Engineer: The target is the betaproteobacterial UPF0250 protein KA049_00085, shown here: MTTPNNPPSALEELMEFPCDFNLKVMGYNQPELVSEVCAIIAANCSDFDPEGNVTTRASSSAKYVALTVMMRAESKAQLDVIYQALHNHPLVKITL

The starting nanobody, numbered sequentially along its chain, is: EVQLVESGGGLVQAGGSLRLSCVASGIPILTAALAWYRQPPGNERDWVATIILGEIDYADSVKGRFTVSRDNAKNTLYLQMNSLEPEDTATYYCWDDIREIWGQGTLVTVSS

A model of the two together, with the target as the first chain:
Amino acid sequence: MTTPNNPPSALEELMEFPCDFNLKVMGYNQPELVSEVCAIIAANCSDFDPEGNVTTRASSSAKYVALTVMMRAESKAQLDVIYQALHNHPLVKITL
Amino acid sequence: EVQLVESGGGLVQAGGSLRLSCVASGIPILTAALAWYRQPPGNERDWVATIILGEIDYADSVKGRFTVSRDNAKNTLYLQMNSLEPEDTATYYCWDDIREIWGQGTLVTVSS
């Protein structure tokens, strides 16, 4: 079939990089959570400042901690690595 | 648009049962961090229960009487309230813990 046009039934969203990105993470309320999440981000972001770019809050039950990480996203590949590492982390429950 | 809408409140006699619903729009219920709160008349909001990825926690005051469940097909969170007492009288709110979004609330009145 040589018809060129695939109808856009599922439009692929184009992200323009670099961009500012707010990464939301929720995980178990244990001492290591924040530092280990920050280590994953720092390994993949050259200009990340954990003191200035991370806010934390206890969840409703206090068993969890919610983090908002403000980061500069440089590429889709960078974000994919970060999300995969967070997903694999035993203390991390939800990423957005 | 992300939204939580509660329903199912009403007047019920002590010892009775009631099921509240919280319909989520723009939030996939199975991956959400959701909670129930209640605000008794003239008081602050109190935590009731939390469900995060199937892990459920209850306030001591409702353990054994209240049950949280979800229906993925309807994208709905439920609160089944049994053995209701007059002190359970409150406006009940649905809360998204990670997005920090409240529903509008549904009033439950338990008469003695």

Analyst: All structures and binding outcomes here are computed predictions rather than measurements.

Engineer: The first round changes the nanobody's CDR2: I to M at position 52 and D to H at position 57. I52 rests against target Y64 and I94, while D57 forms a salt bridge with target K63. What's the verdict?

Analyst: Unfavorable: weaker predicted binding. M52 adds target M26 and K93, but H57 lacks the salt bridge and nanobody L53 leaves target I94. Those losses may outweigh the gains, so we keep the starting design.

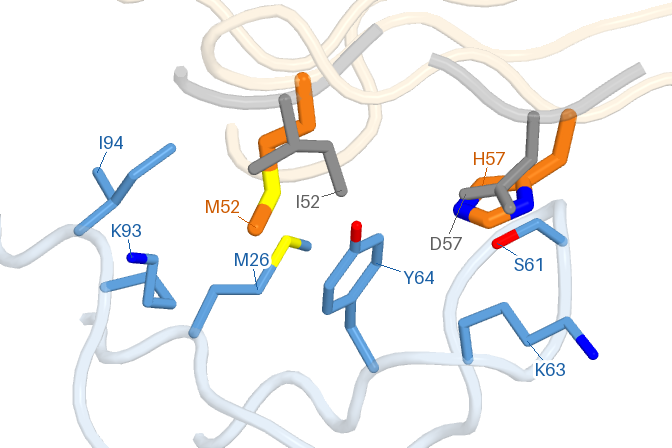
I to M at position 52 and D to H at 57 near target M26, K63 and Y64, with old side chains gray, new ones orange and target residues blue. Here and below, any dashes link polar atoms that lie close in one sampled model; the text follows the consensus of the predictions, so the two can differ.

Engineer: In CDR3, take I to D at position 98 and R to Y at 99. I98 contacts target K24, M26, I94 and L96, and R99 also touches L96. What is the net effect?

Analyst: A large predicted loss, with no reliable binding pose. Burying a carboxylate in this mostly hydrophobic patch is probably costly, though Y99 may share the blame.

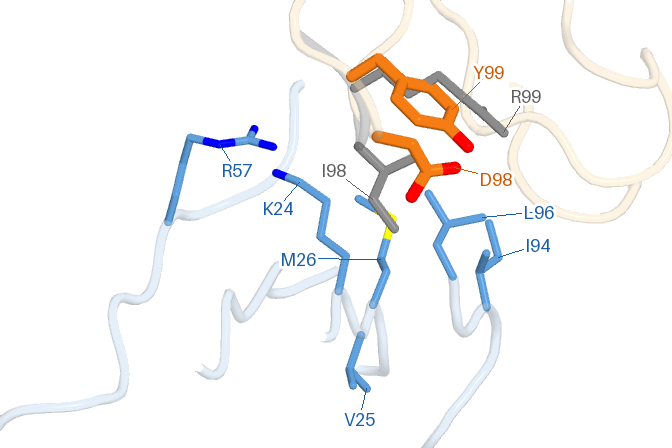
I to D at position 98 and R to Y at 99, overlaid on the earlier pose near target M26, I94 and L96.

Engineer: Try L to W at position 53 and E to N at 100. L53 lies against target K93 and I94; E100 pairs with target R57. Is binding predicted to weaken?

Analyst: Yes, it is predicted to be much weaker. The model cannot place this variant confidently, so contacts offer no explanation. Added bulk and a lost charge pair are both suspects.

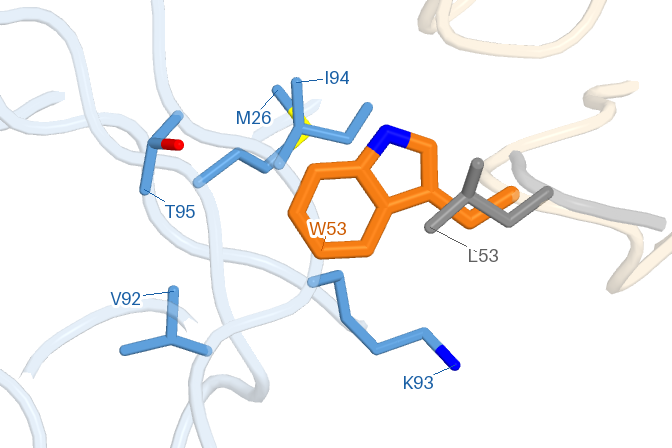
L to W at position 53, overlaid on the earlier pose near target K93 and I94.

Engineer: Next are T to E at position 50 and I to M at 98. T50 hydrogen-bonds to target S60 and touches S61, while I98 occupies the hydrophobic patch. Does predicted binding improve?

Analyst: Yes, it is predicted to, making this the best design so far. E50 hydrogen-bonds to target S59, S61 and the backbone of S60 and S61. M98 adds target V25 and a backbone hydrogen bond to K24. A carboxylate plausibly suits the serine loop's many donors, and flexible methionine the patch, but neither earns sole credit.

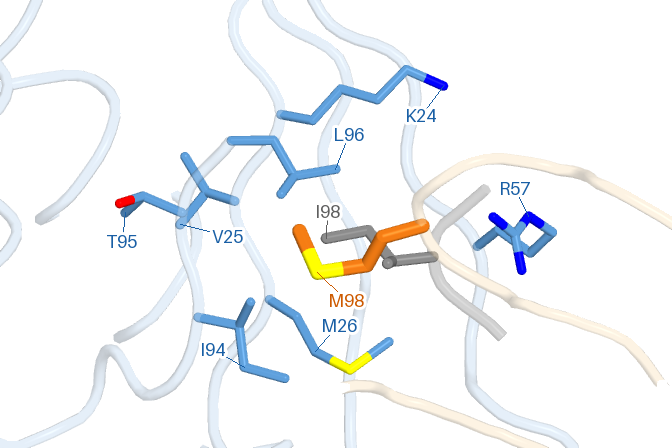
I to M at position 98 beside target K24, V25, M26, I94 and L96.

Engineer: From there, take E to T at position 50, which holds the serine loop, and M to L at 98, in the patch. Does computed binding go down?

Analyst: Yes, in the prediction. L98 keeps methionine's partners, but T50 makes fewer hydrogen bonds, and nanobody D97 loses its salt bridge to target R57. The thinner polar network may contribute. We keep E50 and M98.

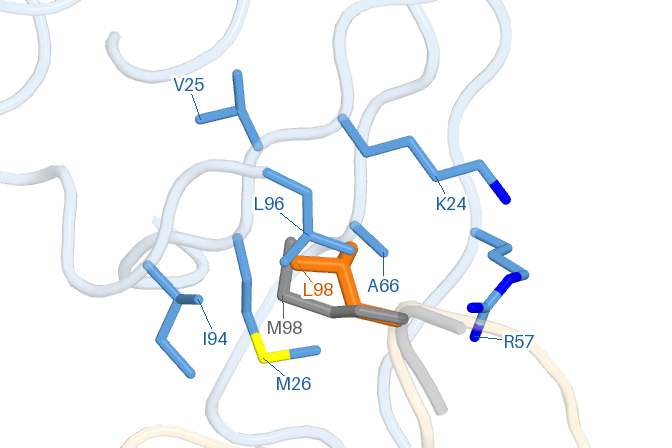
M to L at position 98 among target K24, M26, I94 and L96.

Engineer: Pair E to T at position 50, again at the serine loop, with I to V at 52, which now touches target M26 and Y64. Would that tighten or loosen the modelled grip?

Analyst: Neither, by prediction, so nothing carries forward. T50 only grazes the loop and V52 loses M26. Nanobody D97 gains a hydrogen bond to target S60, perhaps compensating, so E50 is not always essential.

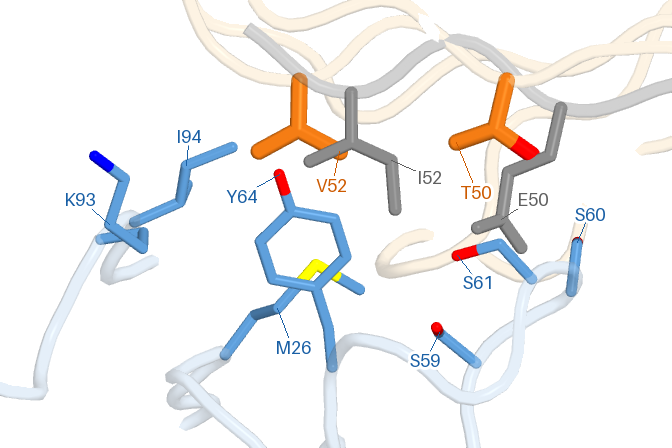
I to V at position 52 and E to T at 50 near target M26, S60, S61 and Y64.

Engineer: What's the verdict on E to Y at position 50 and E to I at 55? They hydrogen-bond to the target's serine loop and Y64, respectively.

Analyst: Strongly unfavorable in the prediction, with no trustworthy pose. Removing both carboxylates may leave the target's polar groups without partners.

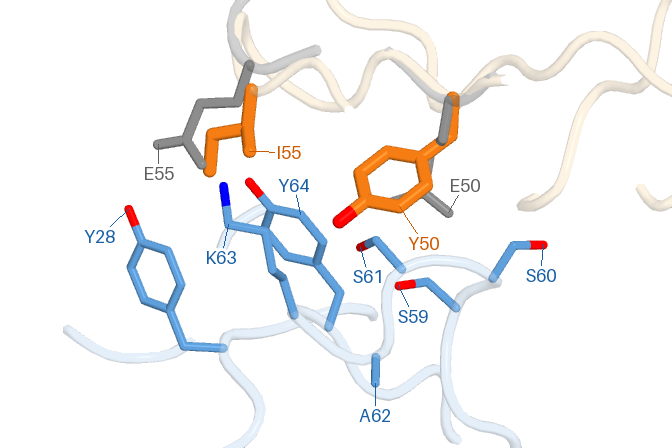
E to Y at position 50 and E to I at 55, overlaid on the earlier pose near target S60, S61 and Y64.

Engineer: Consider A to T at position 33, in CDR1 against target M26, and E to Q at 50, at the serine loop. What is the net effect?

Analyst: A predicted loss. T33 still touches M26, and Q50 keeps the loop's hydrogen bonds except to target S59. The neutral amide may hold less firmly, or threonine may crowd M26.

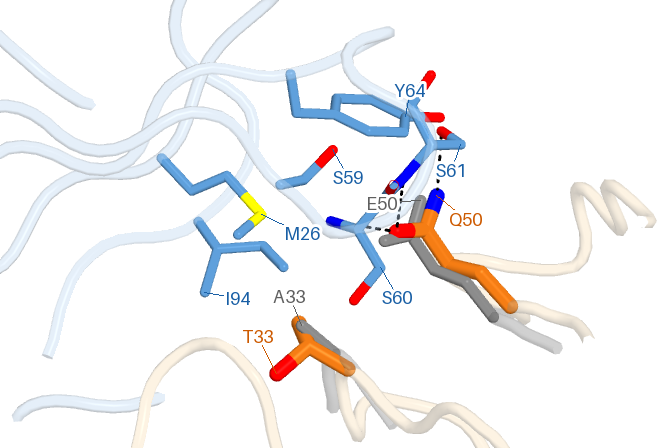
E to Q at position 50 and A to T at 33 near target M26, S59, S60 and S61.

Engineer: Now combine E to Y at position 50, at that loop, with L to F at 53, against target K93 and I94. Is this variant expected to bind less well?

Analyst: Yes, it is expected to. Y50 lies along the loop and target Y64 without glutamate's hydrogen bonds, while F53 gains no partners. The milder loss than in the earlier Y50 variant hints that nanobody E55 matters.

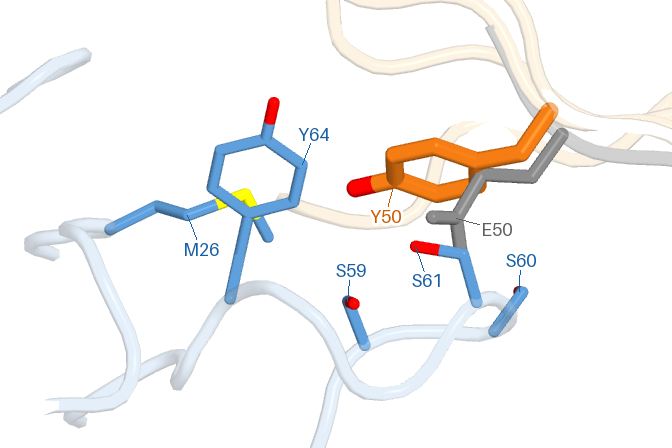
E to Y at position 50 beside target S59, S60, S61 and Y64.

Engineer: Try I to L at position 52, against target M26 and Y64, and D to S at 97, which touches M26 and forms a salt bridge with target R57. Is predicted binding improved?

Analyst: No, it is predicted to be on a par, so neither is kept. L52 adds target K93, and S97 hydrogen-bonds to R57 instead. The salt bridge may be dispensable, or the changes may cancel.

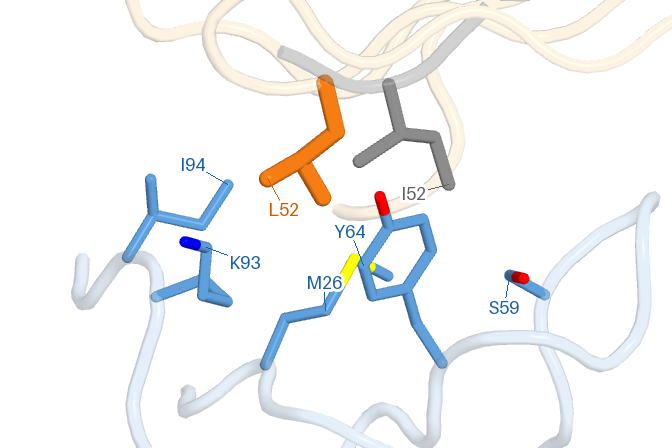
I to L at position 52 near target M26, Y64 and K93.

Engineer: Take D to E at position 97 and E to R at 100. Currently they form salt bridges with target R57 and K24, respectively. Does computed binding go down?

Analyst: No, predicted binding goes up, and both join the best design so far. E97 hydrogen-bonds to the side chain and backbone of target S60, perhaps helped by its length. R100 rests against target R57 despite their like charges, so simple charge pairing does not explain the gain.

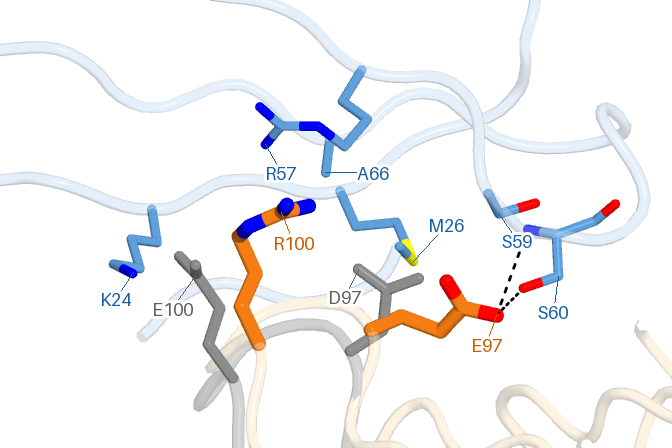
D to E at position 97 and E to R at 100 near target K24, R57 and S60.

Engineer: How about I to Y at position 52, against target M26 and Y64, and L to W at 53, against target K93 and I94? Is the modelled grip tighter or looser?

Analyst: Looser, the model says. Both rings touch more of the target, but nanobody E50 loses hydrogen bonds to target S59 and S60. Their bulk may shift the fit at the loop.

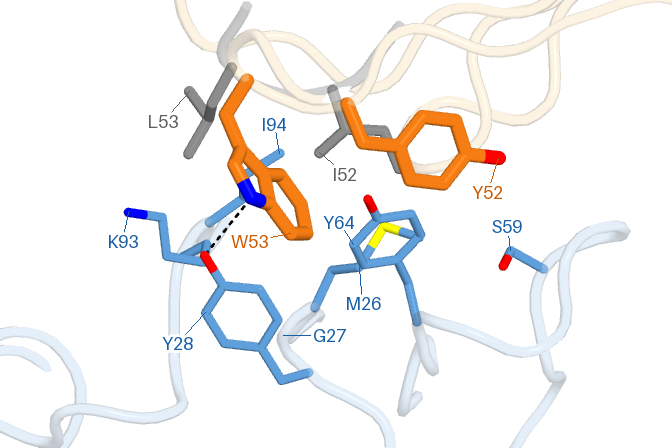
I to Y at position 52 and L to W at 53 near target M26, Y64, K93 and I94.

Engineer: Next come I to L at position 52, beside target M26 and Y64, and D to F at 57, which touches target S61 and pairs with K63. Your verdict?

Analyst: Favorable: stronger predicted binding, and we carry both forward. L52 adds target K93 and I94, F57 trades the salt bridge for packing that extends to Y64, and nanobody E55 hydrogen-bonds to target Y28. Broader nonpolar contact probably helps. L52 brought no net gain alongside S97, so its value may depend on its neighbors.

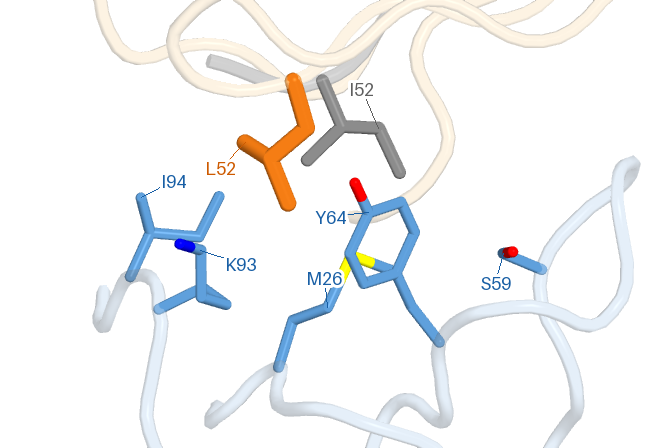
I to L at position 52 among target M26, Y64, K93 and I94.

Engineer: What is the net effect of L to F at position 53, against target K93 and I94, with R to H at 99, against target L96?

Analyst: A predicted loss. H99 still touches L96, but F53 loses I94. Every variant with a ring at 53 has fared worse, suggesting leucine fits better, though each carried another substitution.

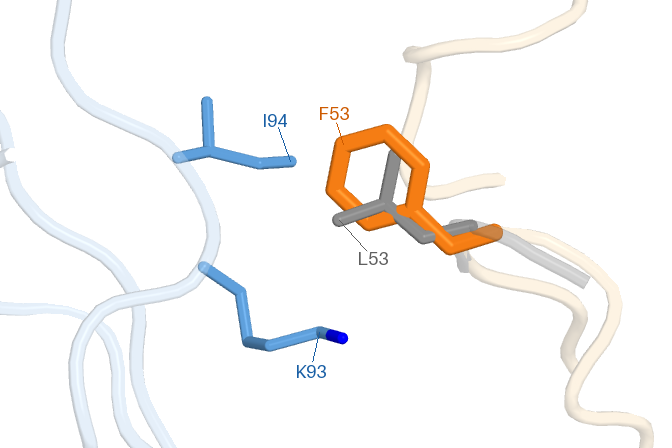
L to F at position 53 beside target K93 and I94.

Engineer: Take E to T at position 50, at the target's serine loop and Y64, and F to D at 57, against target S61, K63 and Y64. Is binding expected to weaken?

Analyst: Yes, it is predicted to be far weaker. T50 scarcely reaches the loop, and D57 regains the K63 salt bridge but loses the ring's packing. Giving up both neighboring holds probably costs more than the charge pair returns.

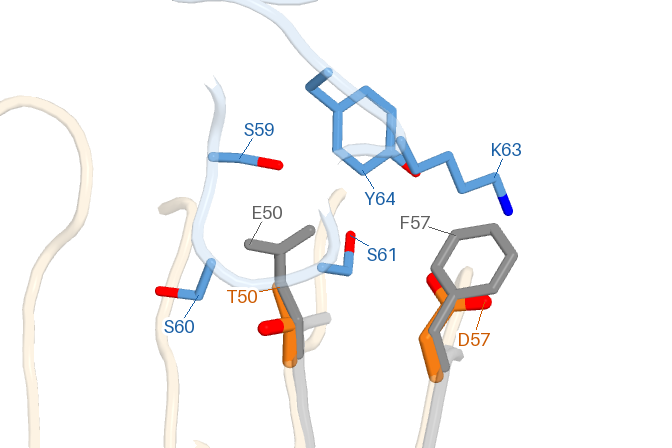
E to T at position 50 and F to D at 57 near target S60, S61, K63 and Y64.

Engineer: Consider R to Y at position 99, against target L96, and R to A at 100, against target R57. Does predicted binding improve?

Analyst: No, predicted binding declines sharply. Y99 keeps L96, while A100 hardly reaches R57. Lost packing may contribute, but both Y99 variants fared badly, so either substitution could be responsible.

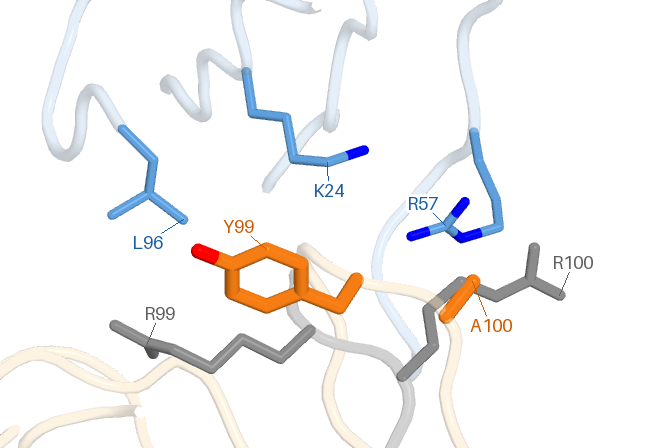
R to Y at position 99 and R to A at 100 near target R57 and L96.

Engineer: Which design is best overall?

Analyst: The one carrying E50, L52, F57, E97, M98 and R100, with a confident modelled interface and far stronger predicted binding than the start: EVQLVESGGGLVQAGGSLRLSCVASGIPILTAALAWYRQPPGNERDWVAEILLGEIFYADSVKGRFTVSRDNAKNTLYLQMNSLEPEDTATYYCWDEMRRIWGQGTLVTVSS

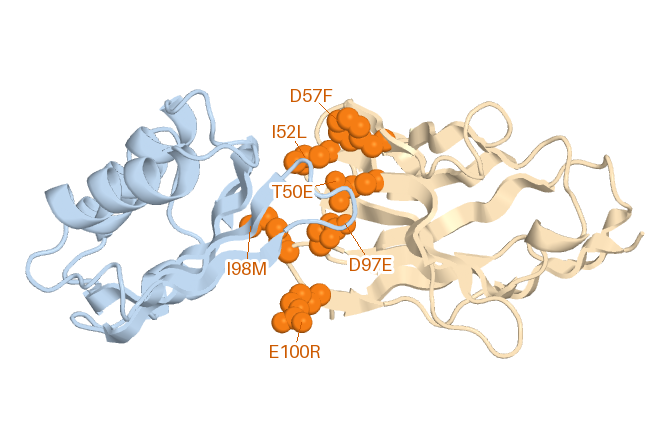
The whole final complex, with the target pale blue, the nanobody pale orange and side chains that differ from the start as orange spheres.

Engineer: So what does this target want from a binder?

Analyst: The predictions favor hydrogen-bonding partners for the target's S59 to S61 loop, supplied by nanobody E50, E97 and framework Y37, with W47 packed alongside. For the target's strand surface around M26, I94 and L96, they favor nonpolar, nonaromatic side chains: methionine at 98, leucines at 52 and 53, and alanine at 33. They also favor phenylalanine at 57 against target K63 and Y64, glutamate at 55 for target Y28 and Y64, and arginines at 99 and 100.

They lean against a charge at 98, rings at 50, 52, 53 or 99, and a tiny side chain at 100. Extra contacts or salt bridges alone do not ensure a predicted gain. Because substitutions came in pairs, each single-position preference remains an inference.